The target is a DUF7344 domain-containing protein from Natrialbaceae.

Target sequence: MSNNGAAGANGDSLSLDAILDALSHHHRRTLFRWLRNQPDQRANAEAVLNHLINQEQERMGKAPNPNHIEVTLHHVHAPKLSGLGLVTYDDAAEEYQYHTNDRLEKWLDLIDAEHELEW

Starting nanobody, numbered sequentially along the chain: QVQLQESGGGSVQAGGSLRLSCVASGSTSGIDFMDWYRQAPGKQRELVAGISRYGRRNYGDFVKGRFTISRDNAKNTVYLQMDSLKPEDTAVYYCAAEVYETVDDYETYWGHGTQVTVSS

Co-folded model of the target and the binder:
Amino acid sequence: MSNNGAAGANGDSLSLDAILDALSHHHRRTLFRWLRNQPDQRANAEAVLNHLINQEQERMGKAPNPNHIEVTLHHVHAPKLSGLGLVTYDDAAEEYQYHTNDRLEKWLDLIDAEHELEW
Amino acid sequence: QVQLQESGGGSVQAGGSLRLSCVASGSTSGIDFMDWYRQAPGKQRELVAGISRYGRRNYGDFVKGRFTISRDNAKNTVYLQMDSLKPEDTAVYYCAAEVYETVDDYETYWGHGTQVTVSS
Repeated sequence: MSNNGAAGANGDSLSLDAILDALSHHHRRTLFRWLRNQPDQRANAEAVLNHLINQEQERMGKAPNPNHIEVTLHHVHAPKLSGLGLVTYDDAAEEYQYHTNDRLEKWLDLIDAEHELEW
Repeated sequence: QVQLQESGGGSVQAGGSLRLSCVASGSTSGIDFMDWYRQAPGKQRELVAGISRYGRRNYGDFVKGRFTISRDNAKNTVYLQMDSLKPEDTAVYYCAAEVYETVDDYETYWGHGTQVTVSS
């Protein structure tokens, strides 16, 4: 199971710089946190979007611009994460798939522990 | 470039129903949002309904559950089911497509519109 196409690298381990780059945006961190807890680490695109919108509303204390979140997810975050082999979007199924990466999740947990009081 | 063709407009009595269709052609793979707007004589164009690439729907406040937007991706078609029509729904209904080049820049393409007339 481990590293049989579920690894964060396309045949290679991700560098630390790539992991930290993937984690450098709060929407991408939210995406990883949510997808890792979904059945088979997969969810339809609308569910992913709704989760990001809800989390942004909690963070901001007001309704965010949902169109901007969707556009950014589709045109910025998804391509970046696909290029790293961490999250892919299946157009035909309209689903996101997280390819688990233990090192990334370890760094995500450390970031969340340090940041939830200040950020 | 995106071209949009509306159909399904017409005349109905109050309380009636109509279904509008909008077929997109051209560079359709880049469309992020498909929307319906309407414009009554002497009024500004206003959003009726929208559907996003990921299927998120939104509606103008005046809709109050009477209209439903949907799509058929295989046909590049978006529909507006309009039920419980009122005379104040009388307007030209326009289809629009939004295509983002960057997260901050987009183009909007418009259809020619289809007339909806609701008689009391």

All structures and binding effects here are model predictions, so experiments could show something different.

Round 1 combines D32E, Y54G and R56L, and this binder is predicted to underperform the running best, the starting nanobody, by a wide margin. Originally, binder Asp32 hydrogen-bonds to target His75, while Arg56 lies against target Leu49 and Pro66 and hydrogen-bonds to Asn67. Binder Tyr54, in CDR2, nestles among target Ala45, Leu49, Glu70, Leu73, His74, Tyr89 and Tyr96, hydrogen-bonding to His74, Tyr96 and, through the backbone, Glu70. The variant has no reliable placement. Emptying that pocket is the obvious suspect, but no mutation is isolated.

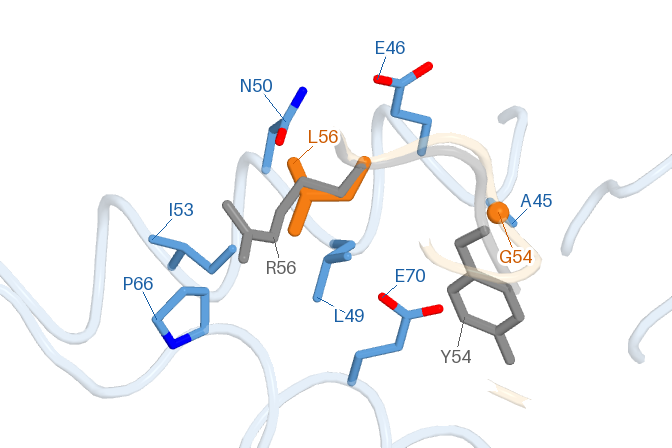
Y54G and R56L overlaid on the earlier pose, with old side chains gray, new ones orange and target residues, including Ala45, Leu49, Pro66 and Glu70, blue. Each close-up shows one of several predicted models, with close polar atoms joined by dashes; a bond that most other predictions lack is treated as absent in the text.

Round 2 tries Y100N in CDR3, which the prediction says makes the binder much worse at holding the target. Tyr100 rests against target Val71, and with asparagine the model cannot settle on a binding mode. A short polar amide is probably a poor cover for a hydrophobic valine.

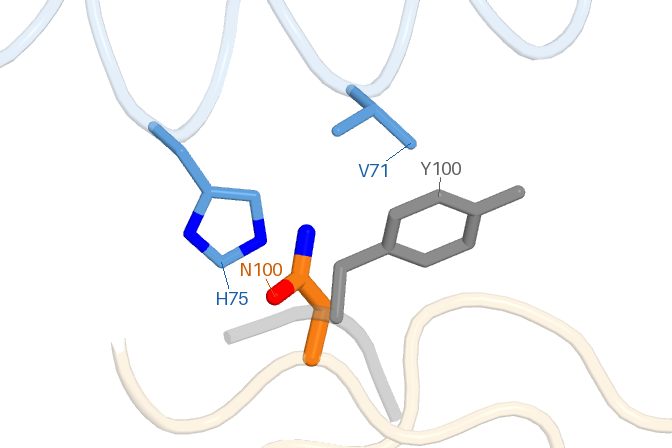
Y100N overlaid on the earlier pose, beside target Val71 and His75.

In round 3, variant E101R is predicted to be affinity-enhancing and becomes the running best. Neither glutamate nor arginine at this CDR3 position touches the target consistently, so contacts don't explain the gain. The target is acidic overall, and the charge reversal may help at long range.

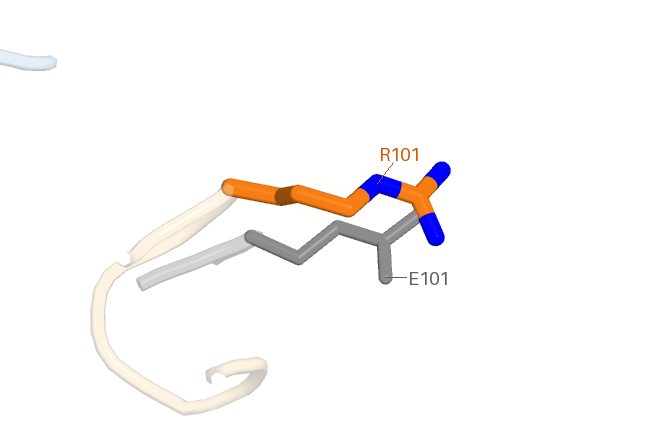
E101R, with no target residue near enough to draw.

Round 4 brings F33G in CDR1, and this binder is expected to fall far short of the running best. Phe33 sits against target Asn67 and Val71, whereas glycine only grazes Asn67, and the pose shifts. Binder Asp32 leaves His75 for Val71, and binder Arg53 loses its backbone hydrogen bond to Glu70. Binder Asp35 gains hydrogen bonds to target Asn65 and Asn67, evidently not enough to compensate. The ring seems to hold the nanobody in register.

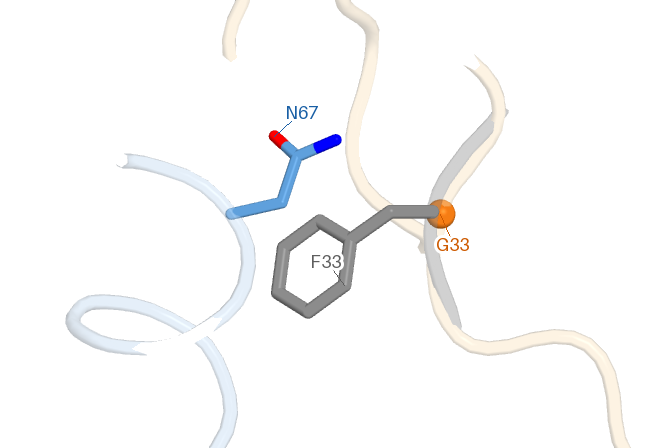
F33G near target Asn67, with the old binder overlaid on the new pose.

Round 5 tests V103P, which by the prediction leaves the binder no better or worse at holding the target. Valine in this CDR3 position contacts target Val71 and Thr72, and proline keeps both and adds Val76. Either compact nonpolar residue appears to suit this patch. Valine stays for now.

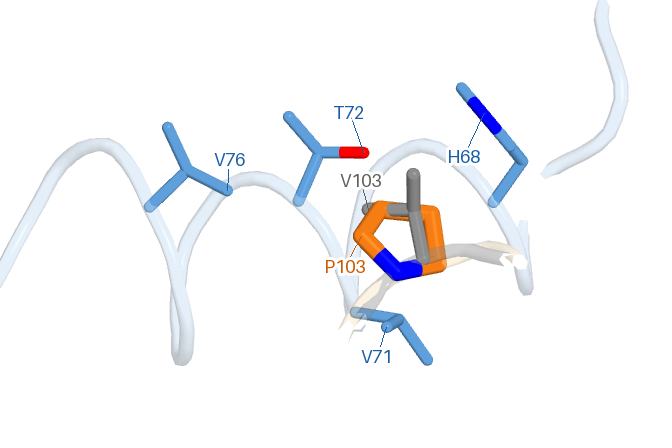
V103P beside target His68, Val71, Thr72 and Val76.

In round 6, variant R53G is computed to be strongly affinity-lowering. Arg53, in CDR2, lies along target His74, hydrogen-bonds to it and makes a backbone hydrogen bond to Glu70. The variant cannot be placed with confidence. Glycine removes the side chain that meets His74 and may also loosen the loop carrying Tyr54.

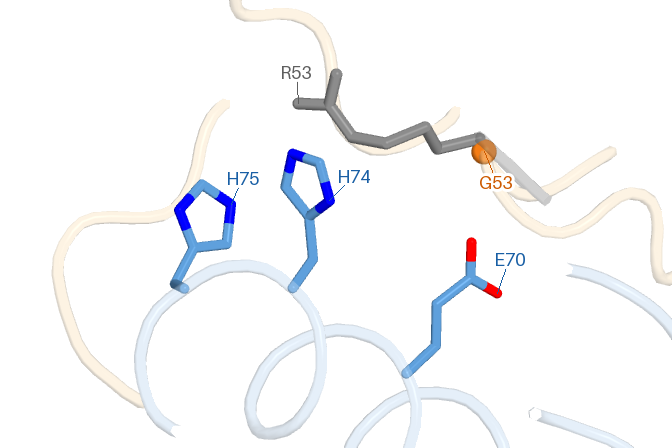
R53G overlaid on the earlier pose, near target Glu70, His74 and His75.

Round 7 introduces G55A, and this binder is predicted to underperform the running best. Both residues merely brush target Glu46, and binder Arg56 even gains a salt bridge to Glu70, so contacts don't account for the loss. Perhaps this CDR2 turn needs a backbone shape that glycine adopts more easily.

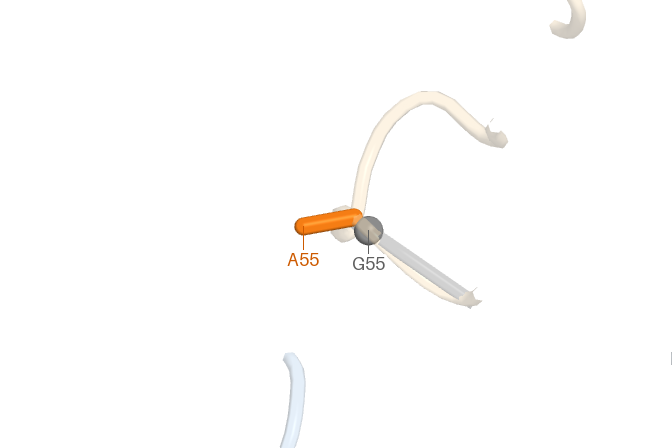
G55A, with no target residue within drawing range.

Round 8 groups D32E, T102S and V103P, which the model says make the binder far worse at holding the target. Beforehand, Asp32 bonds to target His75, Thr102 skims Val71, and Val103 contacts Val71 and Thr72. Afterwards there is no dependable pose. Since V103P is neutral alone, suspicion falls on the other mutations or the combination. Glutamate may be too long for the His75 bond.

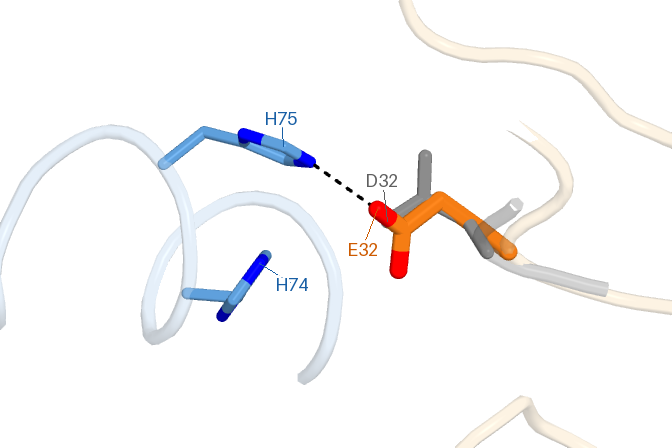
D32E beside target His74 and His75.

In round 9, the variant with D32Y, V103I and D105R is predicted to be sharply affinity-lowering. Tyrosine replaces the small acid facing target His75, isoleucine adds bulk at Val71 and Thr72, and arginine replaces a CDR3 aspartate with no regular target contact. The resulting pose is uncertain. Every variant so far that alters Asp32 fares badly, though always with other mutations present.

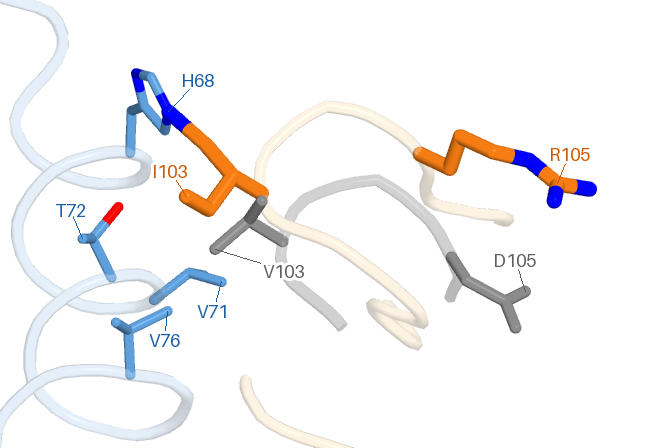
V103I and D105R, with target His68, Val71, Thr72 and Val76.

Round 10 tries S52D in CDR2, and this binder is expected to trail the running best badly. Ser52 hydrogen-bonds to target Glu70, and with aspartate no convincing complex emerges. The likely reason is that a hydroxyl can donate a hydrogen bond to a carboxylate, while another carboxylate repels it.

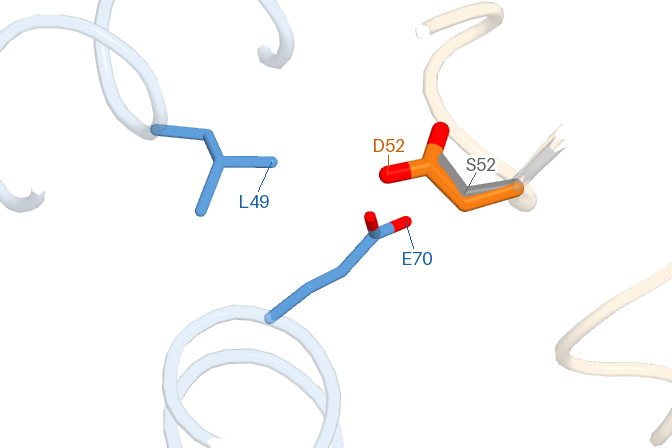
S52D overlaid on the earlier pose, near target Leu49 and Glu70.

Round 11 combines F33Y, G55A and Y100W, and according to the prediction the binder becomes much worse at holding the target. Both rings that contact target Val71 grow larger, and the glycine near Glu46 gains a methyl. The model finds no trustworthy arrangement. Crowding is plausible, but G55A already hurts alone, so this is no verdict on tryptophan.

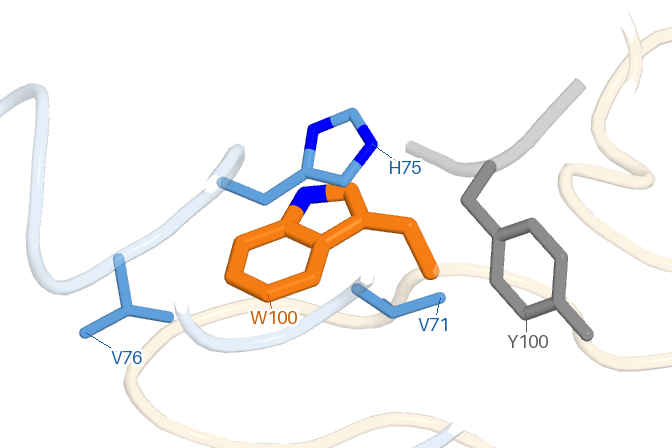
Y100W beside target Val71, His75 and Val76.

In round 12, variant R56K comes out of the prediction as affinity-lowering. In the running best, Arg56 stretches across target Leu49, Ile53 and Pro66. Lysine keeps the charge and the Leu49 and Ile53 contacts but loses Pro66, which suggests that arginine's reach and flat guanidinium group matter here.

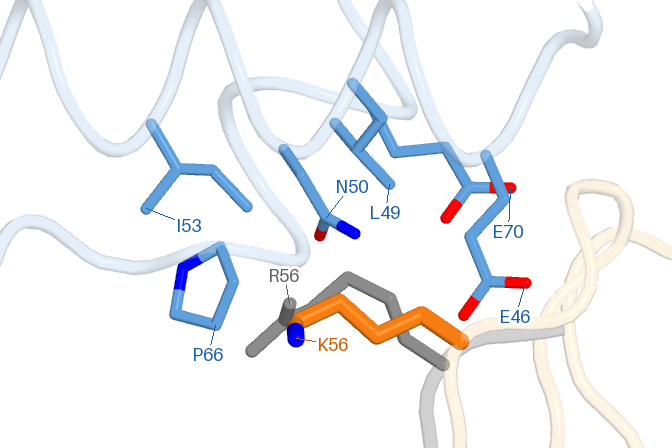
R56K near target Leu49, Ile53, Pro66 and Glu70.

Round 13 applies F33G, Y54M and R56N, and this binder is modelled as far weaker than the running best. The ring against target Asn67 and Val71 disappears, methionine cannot reproduce the tyrosine hydroxyl's hydrogen bonding, and asparagine is much shorter than arginine. No pose is well supported. F33G is very damaging alone, so the others' share is unknown.

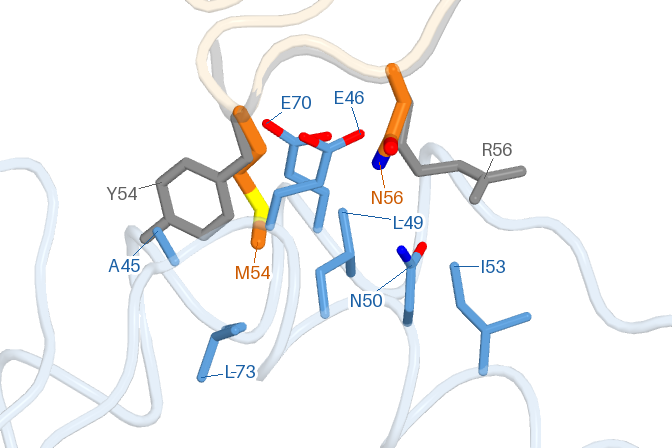
Y54M and R56N overlaid on the earlier pose, near target Ala45, Leu49, Ile53, Glu70 and Leu73.

Round 14 tests Y106K, which is predicted to make the binder better at holding the target, and it joins E101R in the running best. This CDR3 position has no lasting target contact before or after. Added positive charge or an altered loop shape could be responsible, but the contacts offer no explanation.

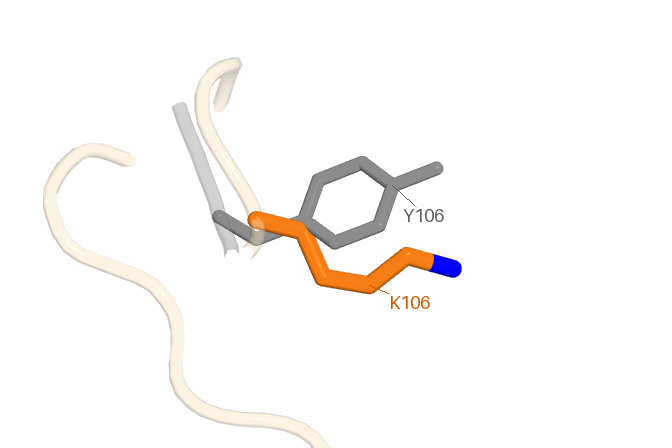
Y106K, with no target residue close enough to show.

In round 15, the variant with N58E, T102S and V103P is computed to be affinity-enhancing, and all three carry forward. Positions 58, in CDR2, and 102 have no consistent contact beforehand. Now Glu58 lightly touches target Asn67 and Ser102 brushes Val71. Pro103 covers Val71, Thr72 and Val76, where valine in the preceding design reaches only Val71. Proline alone was neutral earlier, so the credit goes to the set. The result also strengthens, without proving, the case against D32E in round 8.

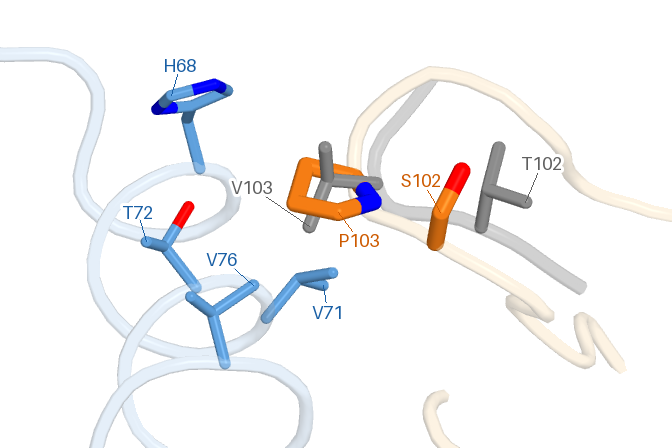
V103P and T102S beside target His68, Val71, Thr72 and Val76.

Round 16 takes F33Y by itself, and this binder is predicted to lag far behind the running best. Tyrosine gains hydrogen bonds to target Asn67, including its backbone, and Glu70, while binder Arg56 gains a salt bridge to Glu70. However, the ring leaves Val71, and binder Tyr54 no longer rests against His74. Glycine at 33 also loses Val71, so that nonpolar contact seems worth more than new polar bonds.

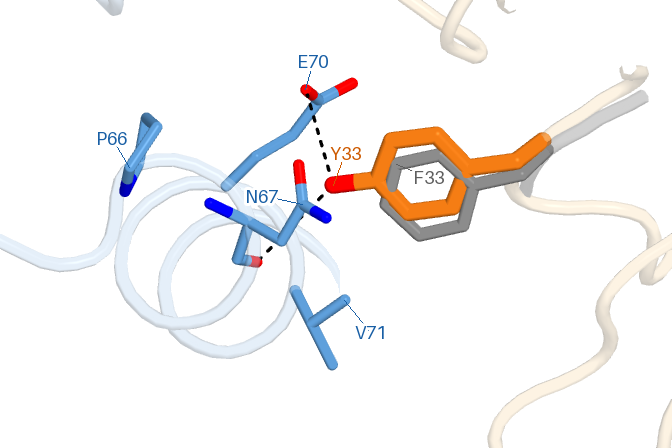
F33Y among target Pro66, Asn67, Glu70 and Val71.

Round 17 tries Y100Q, which the prediction says leaves the binder much worse at holding the target. Tyrosine's ring no longer covers target Val71, and the binding mode becomes uncertain. Glutamine is longer than asparagine yet also fares very poorly, pointing to a need for the ring's broad surface.

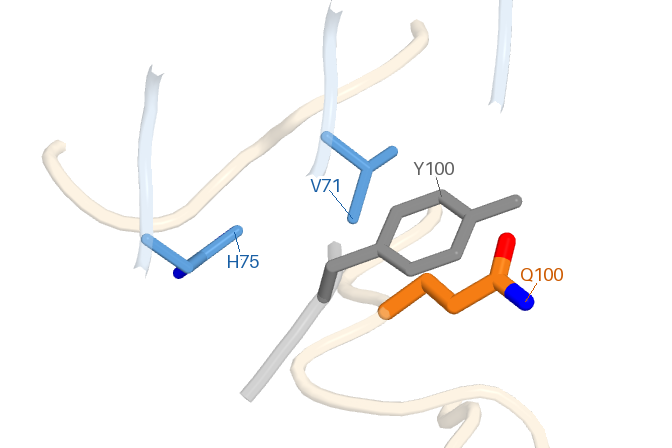
Y100Q beside target Val71 and His75.

The best design overall is the one from round 15, carrying N58E, E101R, T102S, V103P and Y106K. It has a confidently modelled interface and is predicted to bind far better than the starting nanobody.

Final sequence: QVQLQESGGGSVQAGGSLRLSCVASGSTSGIDFMDWYRQAPGKQRELVAGISRYGRREYGDFVKGRFTISRDNAKNTVYLQMDSLKPEDTAVYYCAAEVYRSPDDKETYWGHGTQVTVSS

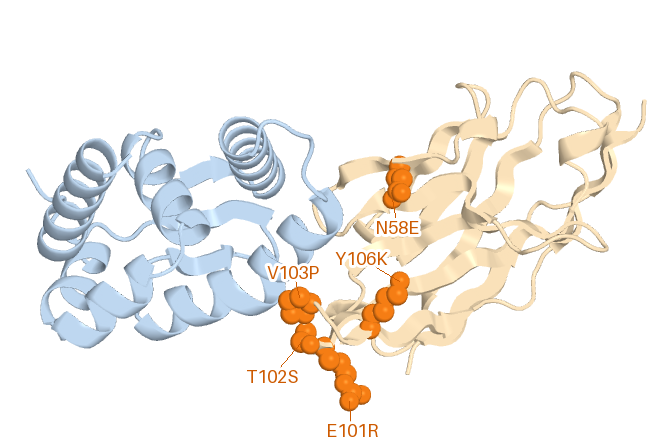
The final complex, with the target pale blue, the binder pale orange and side chains that differ from the start as orange spheres.

For this target, the predictions favor a binder that grips the helix running from Pro66 to Val76. In CDR2, that means a hydrogen-bond donor at 52 for target Glu70, arginine at 53 for His74, glycine at 55, and arginine at 56 over Leu49 and Pro66. Tyr54 fills the adjoining pocket and Asp32 meets target His75, so both look worth keeping, though neither is mutated alone. Framework Asn73 also retains its hydrogen bond to target Glu94.

Around target Val71, the predictions favor phenylalanine at 33, tyrosine at 100 and a compact nonpolar residue at 103. Basic residues help at 101 and 106, which make no steady contact. Avoid an acid at 52, amides at 100, stripping the side chain from 33 or 53, and trading the Val71 contact at 33 for extra hydrogen bonds.